User: The target is an anti-sigma factor from Acidimicrobiia, possibly a single domain of it.

Target sequence: MSEHPTAESGPPQRTVGLEIPAEFRFVSMARVAAASLAAELDPAIDDLEDLRVAVNELVGILVEAAEGGTILIRMWIEERTIHVSGRCLGEWAPTEPDQLARRILDATVDHHEIGDGAFRMLTHLSAE

Starting nanobody, numbered sequentially along the chain: QVQLVESGGGLVQAGGSLRLSCAASGSILGVDRMGWYRQAPGKERELVAAITITGTTNYADSVKGRFTISRDNAKNTVYLQMNSLKPEDTAVYYCNFRRDPRLLSAGEDPDYWGKGTPVTVSS

Computed backbone of the complex, before any changes:
Amino acid sequence: MSEHPTAESGPPQRTVGLEIPAEFRFVSMARVAAASLAAELDPAIDDLEDLRVAVNELVGILVEAAEGGTILIRMWIEERTIHVSGRCLGEWAPTEPDQLARRILDATVDHHEIGDGAFRMLTHLSAE
Amino acid sequence: QVQLVESGGGLVQAGGSLRLSCAASGSILGVDRMGWYRQAPGKERELVAAITITGTTNYADSVKGRFTISRDNAKNTVYLQMNSLKPEDTAVYYCNFRRDPRLLSAGEDPDYWGKGTPVTVSS
């Protein structure tokens, strides 16, 4: 009964995807989608607010990096952890997030990574 | 050009312990699963242990209770603590990092592999 690691890499349940134009006025759609998905777990209010802040920062970083085009966003829940990822589908310029953005992300989510026109984050959603 | 580098292998007497480490030589975005595989001479490579970014672990039956996998997400590093080693544990141990396919472009290989570190357990 040995496991082969390649066999277990299928997508998790309840994956939500959206594509938005790489413009700041569409960042709110990502926030609403993430909050709506997280709400299925009846999370603590502070966790929802932290999630909104983190998604705003991360998607905003991609909007700043993008040179037009769209951003593909995917989000899903595993157990009580919400995952959000984003990727520029078009051209993008290498950028480093500033120190304030990094401190905000460190304070709002359990883990984040930014680079190569993409981000991912994950955070535990405490029960109310 | 990012490479995985294993360390901590070597020769040890049965009943002894070793701790393997594996780190990437550069930045890799989106590693979801880290794992250790082993291959003894004449045998196929087999999973030893795996751990997800949220800490969920999976162990081969032959090592449960003796081996412990852990990871440091900030350092992109995975560890394998091997206790109560047996001659049957003799193999080359390979590190594997697997990226979440939702972060990949079409056709990208999700896997990074190390070159392997030999472990020999003498009786």

All structures and binding outcomes here are computed predictions, and none comes from an assay.

The first round changes the nanobody's Asp32 to Gln, Arg98 to His and Asp100 to Met. Asp32 grazes the target's Arg120, Arg98 brushes its Pro5, Thr6 and Ser9, and Asp100 rests against its Trp76. Should I expect binding to hold or change?

Reply: Expect it to change, much for the worse. No reliable binding pose emerges. Removing charges at the interface may be costly, but the blame can't be assigned to any one substitution. The starting design remains the parent sequence.

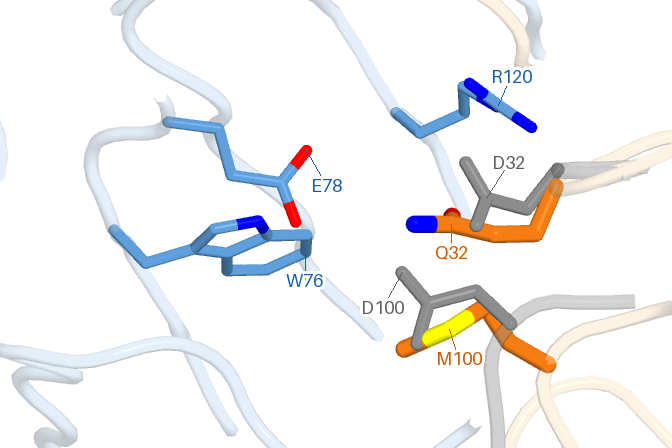
Asp100 to Met and Asp32 to Gln, overlaid on the parent's pose near target Trp76, Glu78 and Arg120, with old side chains gray, new ones orange and target residues blue. Each close-up shows one of several predicted models, with close polar atoms joined by dashes; the description keeps to bonds found in a majority of the models.

User: I only have budget for variants that improve binding. Does Arg102 to Ser qualify? This CDR3 arginine lies against the target's Pro12 and Trp76.

Reply: It doesn't; predicted binding falls sharply, and the nanobody finds no convincing pose. Arginine can lay its long chain and flat, charged tip against an aromatic ring, whereas serine is probably too short to reach Trp76. Arg102 stays.

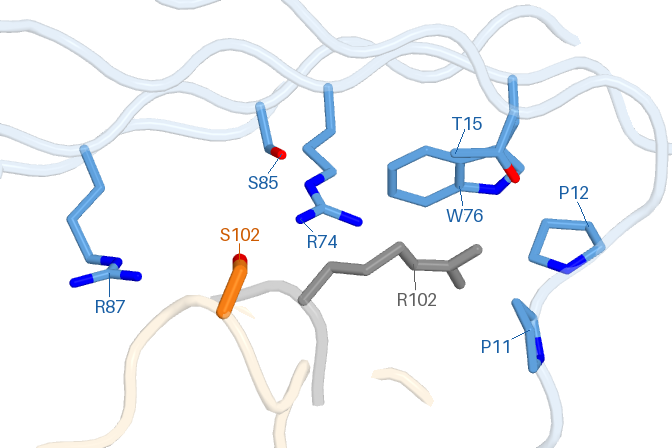
Arg102 to Ser, overlaid on the parent's pose, with target residues including Pro12, Arg74 and Trp76.

User: In CDR1, Val31 makes a backbone hydrogen bond with the target's Arg120. Does binding survive Val31 to Ile intact?

Reply: Yes, predicted binding is about the same. Isoleucine keeps that bond, and its extra carbon finds no new partner, which likely explains the tie. The parent sequence keeps valine.

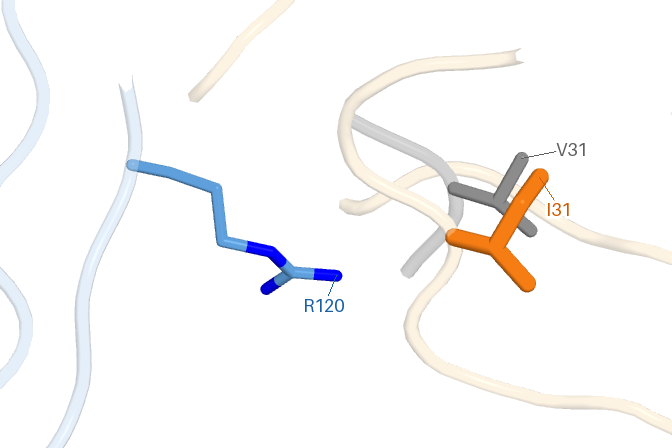
Val31 to Ile beside target Arg120.

User: Also in CDR1, Leu29 sits against the target's Glu113, Ile114, Gly115 and Ala118. Would Leu29 to Phe strengthen the grip?

Reply: Yes, it strengthens predicted binding. The pose shifts, and Phe29 keeps the target's Glu113 and Ala118 while trading Ile114 and Gly115 for Phe119 and Arg120. A broad, flat ring probably covers this stretch of strand better than leucine does. Phe29 joins the parent sequence.

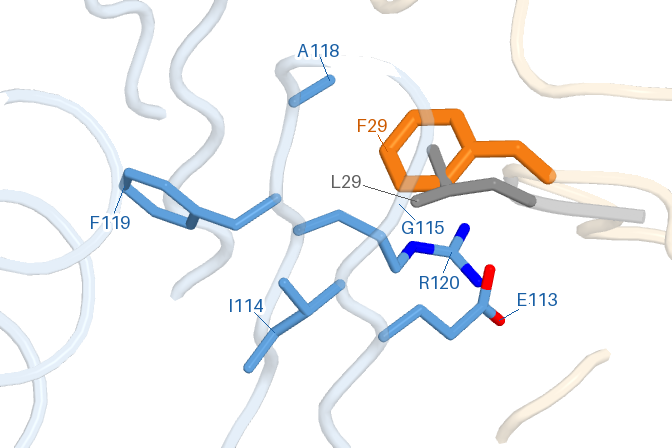
Leu29 to Phe against target Glu113, Ile114, Gly115, Ala118, Phe119 and Arg120.

User: Next come Ile28 to Leu, Arg33 to Tyr, Arg102 to Glu and Ser105 to Arg. Arg102 now lies on the target's Trp76 and forms a salt bridge with its Glu78. Ile28, Arg33 and Ser105 only skim the target's Glu113, Ser9 and Arg87, respectively. Should I expect binding to stay intact or move?

Reply: Expect it to move a long way down. In a shifted pose, Glu102 gives up the target's Trp76 and Glu78 and pairs with its Arg74. Tyr33 meets target Ala7, Arg105 meets Trp92, and Leu28 still skims Glu113. Even a new salt bridge from the nanobody's Asp32 to target Arg120 doesn't compensate. The charge reversal at 102 is a plausible cause, though it isn't isolated. Nothing carries forward.

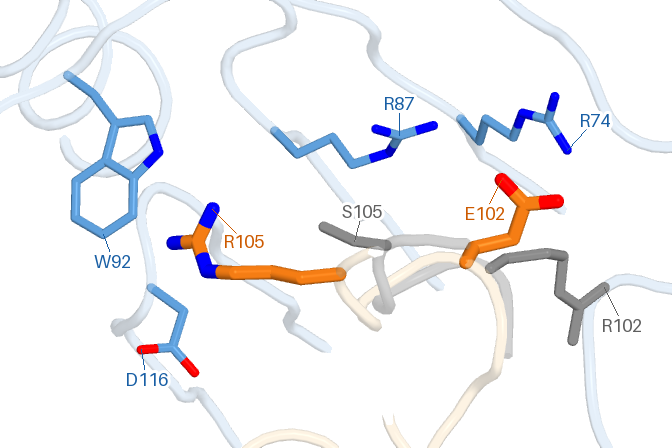
Arg102 to Glu and Ser105 to Arg, with the parent overlaid on the variant's pose, near target Arg74, Arg87, Trp92 and Asp116.

User: Would Phe29 to Trp, Arg33 to Ala and Arg102 to His earn a place in my budget? Phe29 covers the target's Glu113, Ala118, Phe119 and Arg120, Arg33 grazes its Ser9, and Arg102 holds its Trp76 and Glu78.

Reply: They wouldn't; predicted binding drops steeply. Trp29 keeps the same partners, while Ala33 has no lasting contact. His102 retains the target's Trp76 and makes a backbone hydrogen bond with Arg74, but the Glu78 salt bridge is gone, as might be expected of a shorter, mostly neutral residue. The pose also shifts, taking the nanobody's Ile53 off target Leu122. Either loss could contribute, and the parent sequence stands.

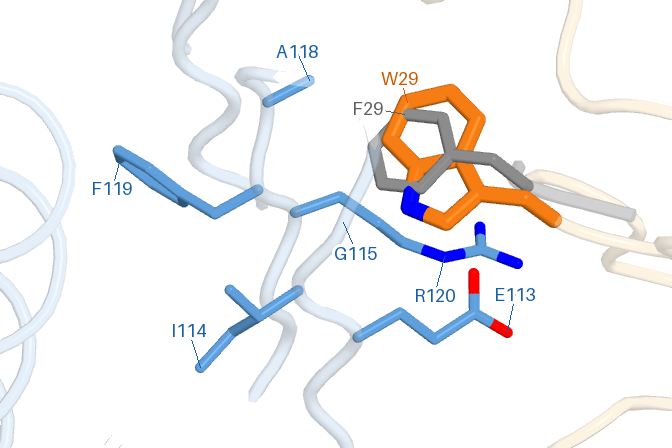
Phe29 to Trp beside target Glu113, Ile114, Gly115, Ala118, Phe119 and Arg120.

User: Does binding survive Ile28 to Val, Ile53 to Tyr and Asp100 to Gly? Ile53, in CDR2, nestles against the target's His111 and Leu122. Ile28 just reaches its Glu113, and Asp100 now only brushes Trp76 and Arg120.

Reply: No, it is predicted to weaken greatly, with no dependable pose. Tyrosine may be too bulky for the spot that isoleucine fills, and glycine could loosen CDR3, but both are guesses. The variant is dropped.

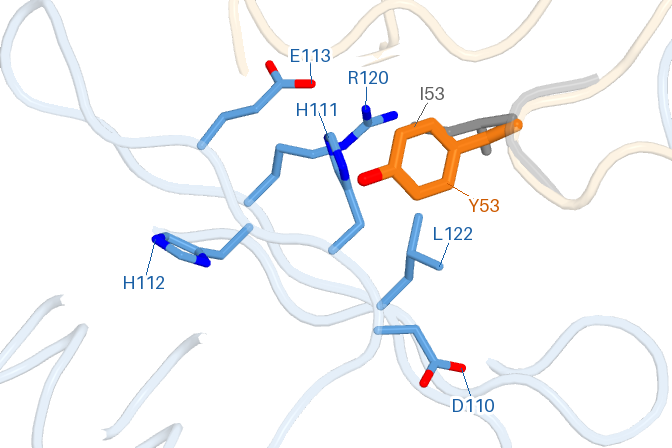
Ile53 to Tyr, overlaid on the parent's pose, with target residues including His111 and Leu122.

User: Would Arg33 to Lys, Ile53 to Leu, Asp100 to Lys and Asp111 to Glu tighten the grip? The first three have the contacts already described, and the nanobody's Asp111 has no stable one.

Reply: No, the modelled grip is much weaker, and no clear pose forms. Most of these substitutions are conservative, but Lys100 reverses a charge near the target's Arg120 and might be repelled. Leucine also branches differently from isoleucine, which could spoil the fit at 53. The parent sequence is unchanged.

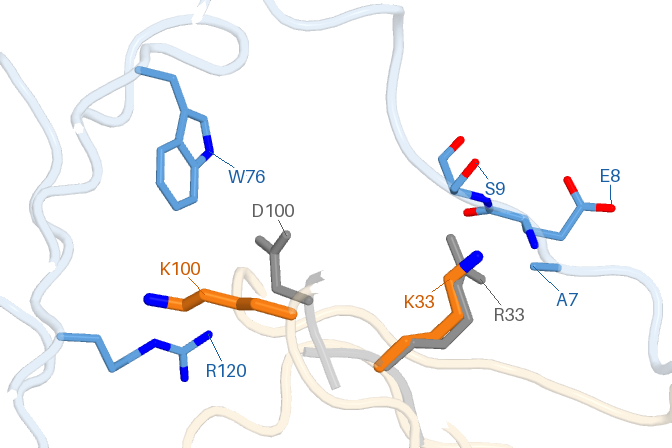
Asp100 to Lys and Arg33 to Lys, overlaid on the parent's pose, near target Ser9, Trp76 and Arg120.

User: What should I expect from Arg33 to Tyr, Thr54 to Arg and Asp111 to Asn? Thr54, in CDR2, rests on the target's Thr81, Arg33 grazes its Ser9, and Asp111 has no regular partner.

Reply: Expect a large change for the worse, without a trustworthy pose. A long arginine may not fit where the small threonine sits. Arg33 has also been replaced in several unfavorable variants, though never alone, and its faint contact doesn't explain them. None of these is kept.

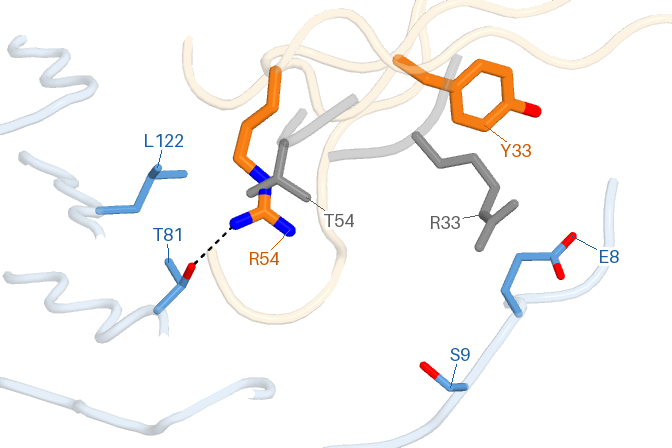
Thr54 to Arg and Arg33 to Tyr near target Glu8, Ser9, Thr81 and Leu122.

User: Do Thr52 to Tyr, Arg98 to Glu, Leu103 to Val and Ala106 to Thr qualify for my budget? Arg98 touches the target's Ala7 and Leu103 leans on its Arg120, while Thr52 and Ala106 make no consistent contact.

Reply: They qualify; predicted binding goes up. The pose shifts, and Val103 touches the target's Ser85 as well as Arg120. Tyr52, Glu98 and Thr106 have no lasting partners. Nearby, the nanobody's Arg102 gains a backbone hydrogen bond with target Ser85, and its Ser105 gains a hydrogen bond with Arg87. CDR3 seems to settle better along the target's strand, though no single substitution can take the credit. All four enter the parent sequence.

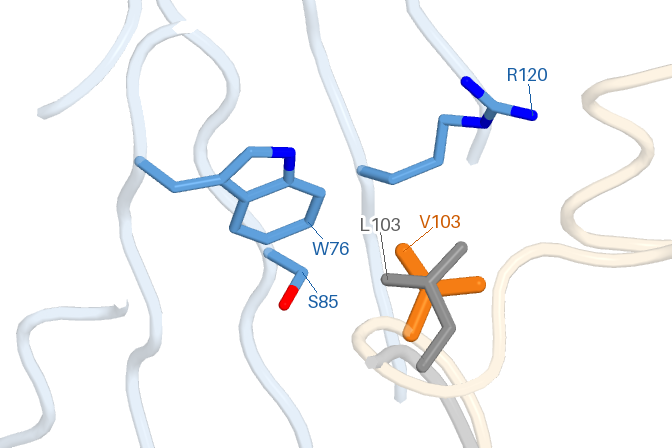
Leu103 to Val beside target Trp76, Ser85 and Arg120.

User: Does binding come through Arg99 to Pro, Ser105 to Arg and Asp109 to Glu intact? Of these CDR3 residues, only Ser105 has a steady contact, its hydrogen bond with the target's Arg87.

Reply: Yes, and it is predicted to improve. Arg105 bonds with target Arg87 through the backbone, while Pro99 and Glu109 make no regular contact. As the pose shifts, Phe29 adds the target's Ile114 and Gly115, and Leu104 adds its Leu72, although Arg102 and Val103 lose their new contacts with Ser85. Proline may stiffen the loop in a useful shape, but its effect isn't isolated. All three carry forward.

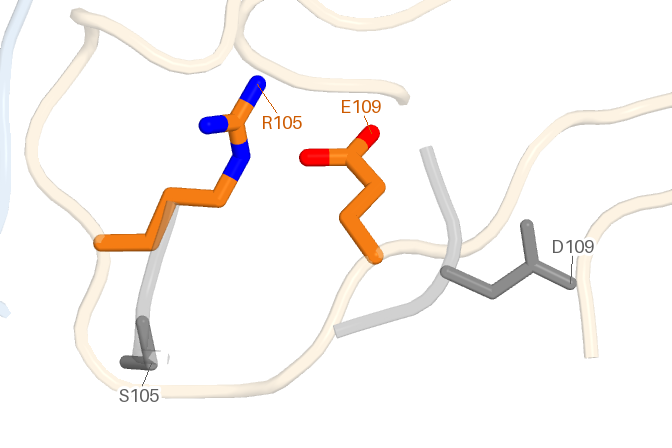
Ser105 to Arg and Asp109 to Glu, with the parent overlaid on the variant's pose and no target residue near enough to be drawn.

User: Would Gly30 to Ser, Thr54 to Glu, Leu104 to Phe and Arg105 to Lys strengthen the hold? Gly30 and Arg105 make backbone hydrogen bonds with the target's Glu113 and Arg87, respectively, and Thr54 now skims its Glu78, Thr81 and His83. Leu104 lies across the target's Leu72 to Arg74 and Ser85 to Arg87, with a backbone bond to Ser85.

Reply: No, the predicted hold weakens greatly. Ser30, Phe104 and Lys105 preserve their predecessors' contacts, but Glu54 puts a negative charge beside the target's Glu78. The nanobody's Thr106 also loses its packing against target Trp92 and Gly117 and its hydrogen bond to the Asp116 backbone. Repulsion and that lost foothold are the likely causes. The parent sequence stays.

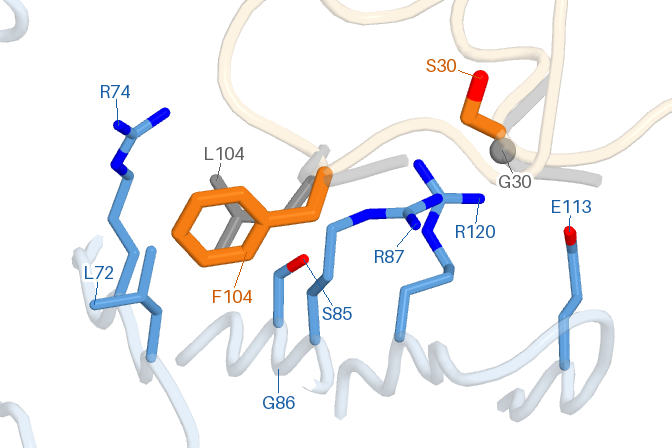
Leu104 to Phe and Gly30 to Ser, with target residues including Leu72, Ser85, Arg87 and Glu113.

User: Should I expect Phe29 to Met, Gly30 to Asn, Val31 to Ala and Leu104 to Tyr to alter binding? Phe29 spans the target's Glu113 to Gly115 and Ala118 to Arg120. Gly30 and Val31 bond with its Glu113 and Arg120, and Leu104 bridges the strands just described.

Reply: Yes, expect it to be far worse, with no credible pose. Methionine lacks the flat ring that seems to suit position 29, and tyrosine may crowd the site of Leu104. With CDR1 and CDR3 both altered, the effects can't be separated. The variant is set aside.

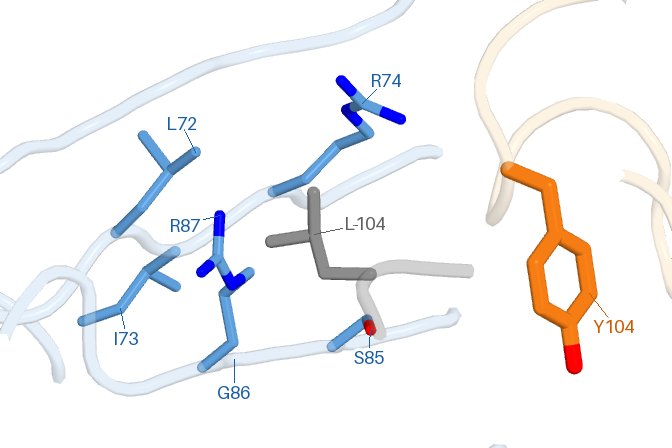
Leu104 to Tyr, overlaid on the parent's pose, against target Leu72 to Arg74 and Ser85 to Arg87.

User: Is a variant with Phe29 to Lys, Val31 to Ala and Val103 to Ala worth my budget? All three current residues contact the target's Arg120, Phe29 as part of its broad patch.

Reply: It isn't; predicted binding falls heavily, and no pose is well supported. Lysine would replace the ring with a positive charge near target Arg120, while the alanines trim away nonpolar bulk. Together they probably undermine the packing there, so none is adopted.

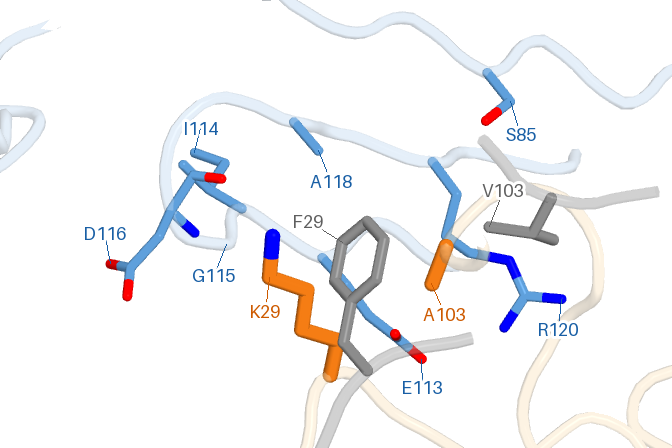
Phe29 to Lys and Val103 to Ala, overlaid on the parent's pose, with target residues including Ser85, Glu113 and Arg120.

User: Does binding withstand Asp100 to Phe, Arg102 to Met and Thr106 to Ser? Asp100 brushes the target's Trp76 and Arg120. Arg102 holds its Trp76 and Glu78 and makes a backbone bond with Arg74, while Thr106 engages its Trp92, Asp116 and Gly117.

Reply: No, it is predicted to weaken severely, leaving no reliable pose. Methionine is long but cannot form the salt bridge with target Glu78, and serine lacks the methyl group that may help Thr106 pack. Phe100 could contribute too. The parent sequence is retained.

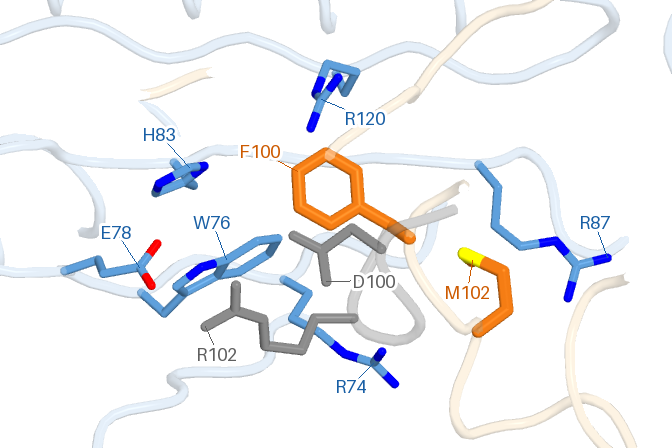
Arg102 to Met and Asp100 to Phe, overlaid on the parent's pose, with target residues including Arg74, Trp76, Glu78 and Arg120.

User: Which design is best overall, and what does this target want from a binder?

Reply: The best is the current parent sequence, which has a confidently modelled interface and far better predicted binding than the start. It carries Leu29 to Phe, Thr52 to Tyr, Arg98 to Glu, Arg99 to Pro, Leu103 to Val, Ser105 to Arg, Ala106 to Thr and Asp109 to Glu.

Final sequence: QVQLVESGGGLVQAGGSLRLSCAASGSIFGVDRMGWYRQAPGKERELVAAIYITGTTNYADSVKGRFTISRDNAKNTVYLQMNSLKPEDTAVYYCNFEPDPRVLRTGEEPDYWGKGTPVTVSS

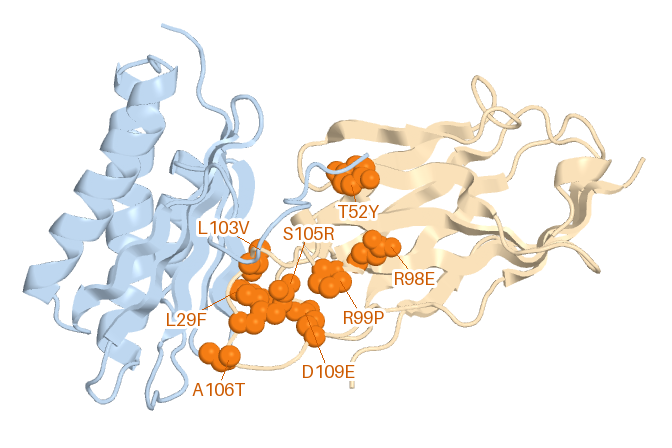
The whole final complex, with the target pale blue, the nanobody pale orange and the side chains that differ from the start as orange spheres.

The predictions favor a binder that covers the target's strands with nonpolar side chains and backbone hydrogen bonds. In CDR1, they favor phenylalanine at 29, lying across the target's Glu113 to Gly115 and Ala118 to Arg120, the only gain traced to a single substitution. Gly30 and Val31 supply backbone bonds with target Glu113 and Arg120, and isoleucine serves about equally well at 31. In CDR2, compact Ile53 fits against the target's His111 and Leu122, with the framework's Asn73 also touching His111.

In CDR3, the predictions favor a long, positive arginine at 102, facing the target's Trp76 and Glu78. They also favor aliphatic Val103 against target Arg120, Leu104 across the Leu72 and Ser85 strands, a backbone bond from Arg105 to target Arg87, and small, polar Thr106 by the target's Trp92, Asp116 and Gly117.

The clearest thing to avoid is losing Arg102, since every variant without it is predicted to bind far worse. The predictions also disfavor a charged residue at 54, aromatic rings at 53 or 104, and replacing Phe29, Arg33 or Asp100, though those warnings rest on combined substitutions and are less certain.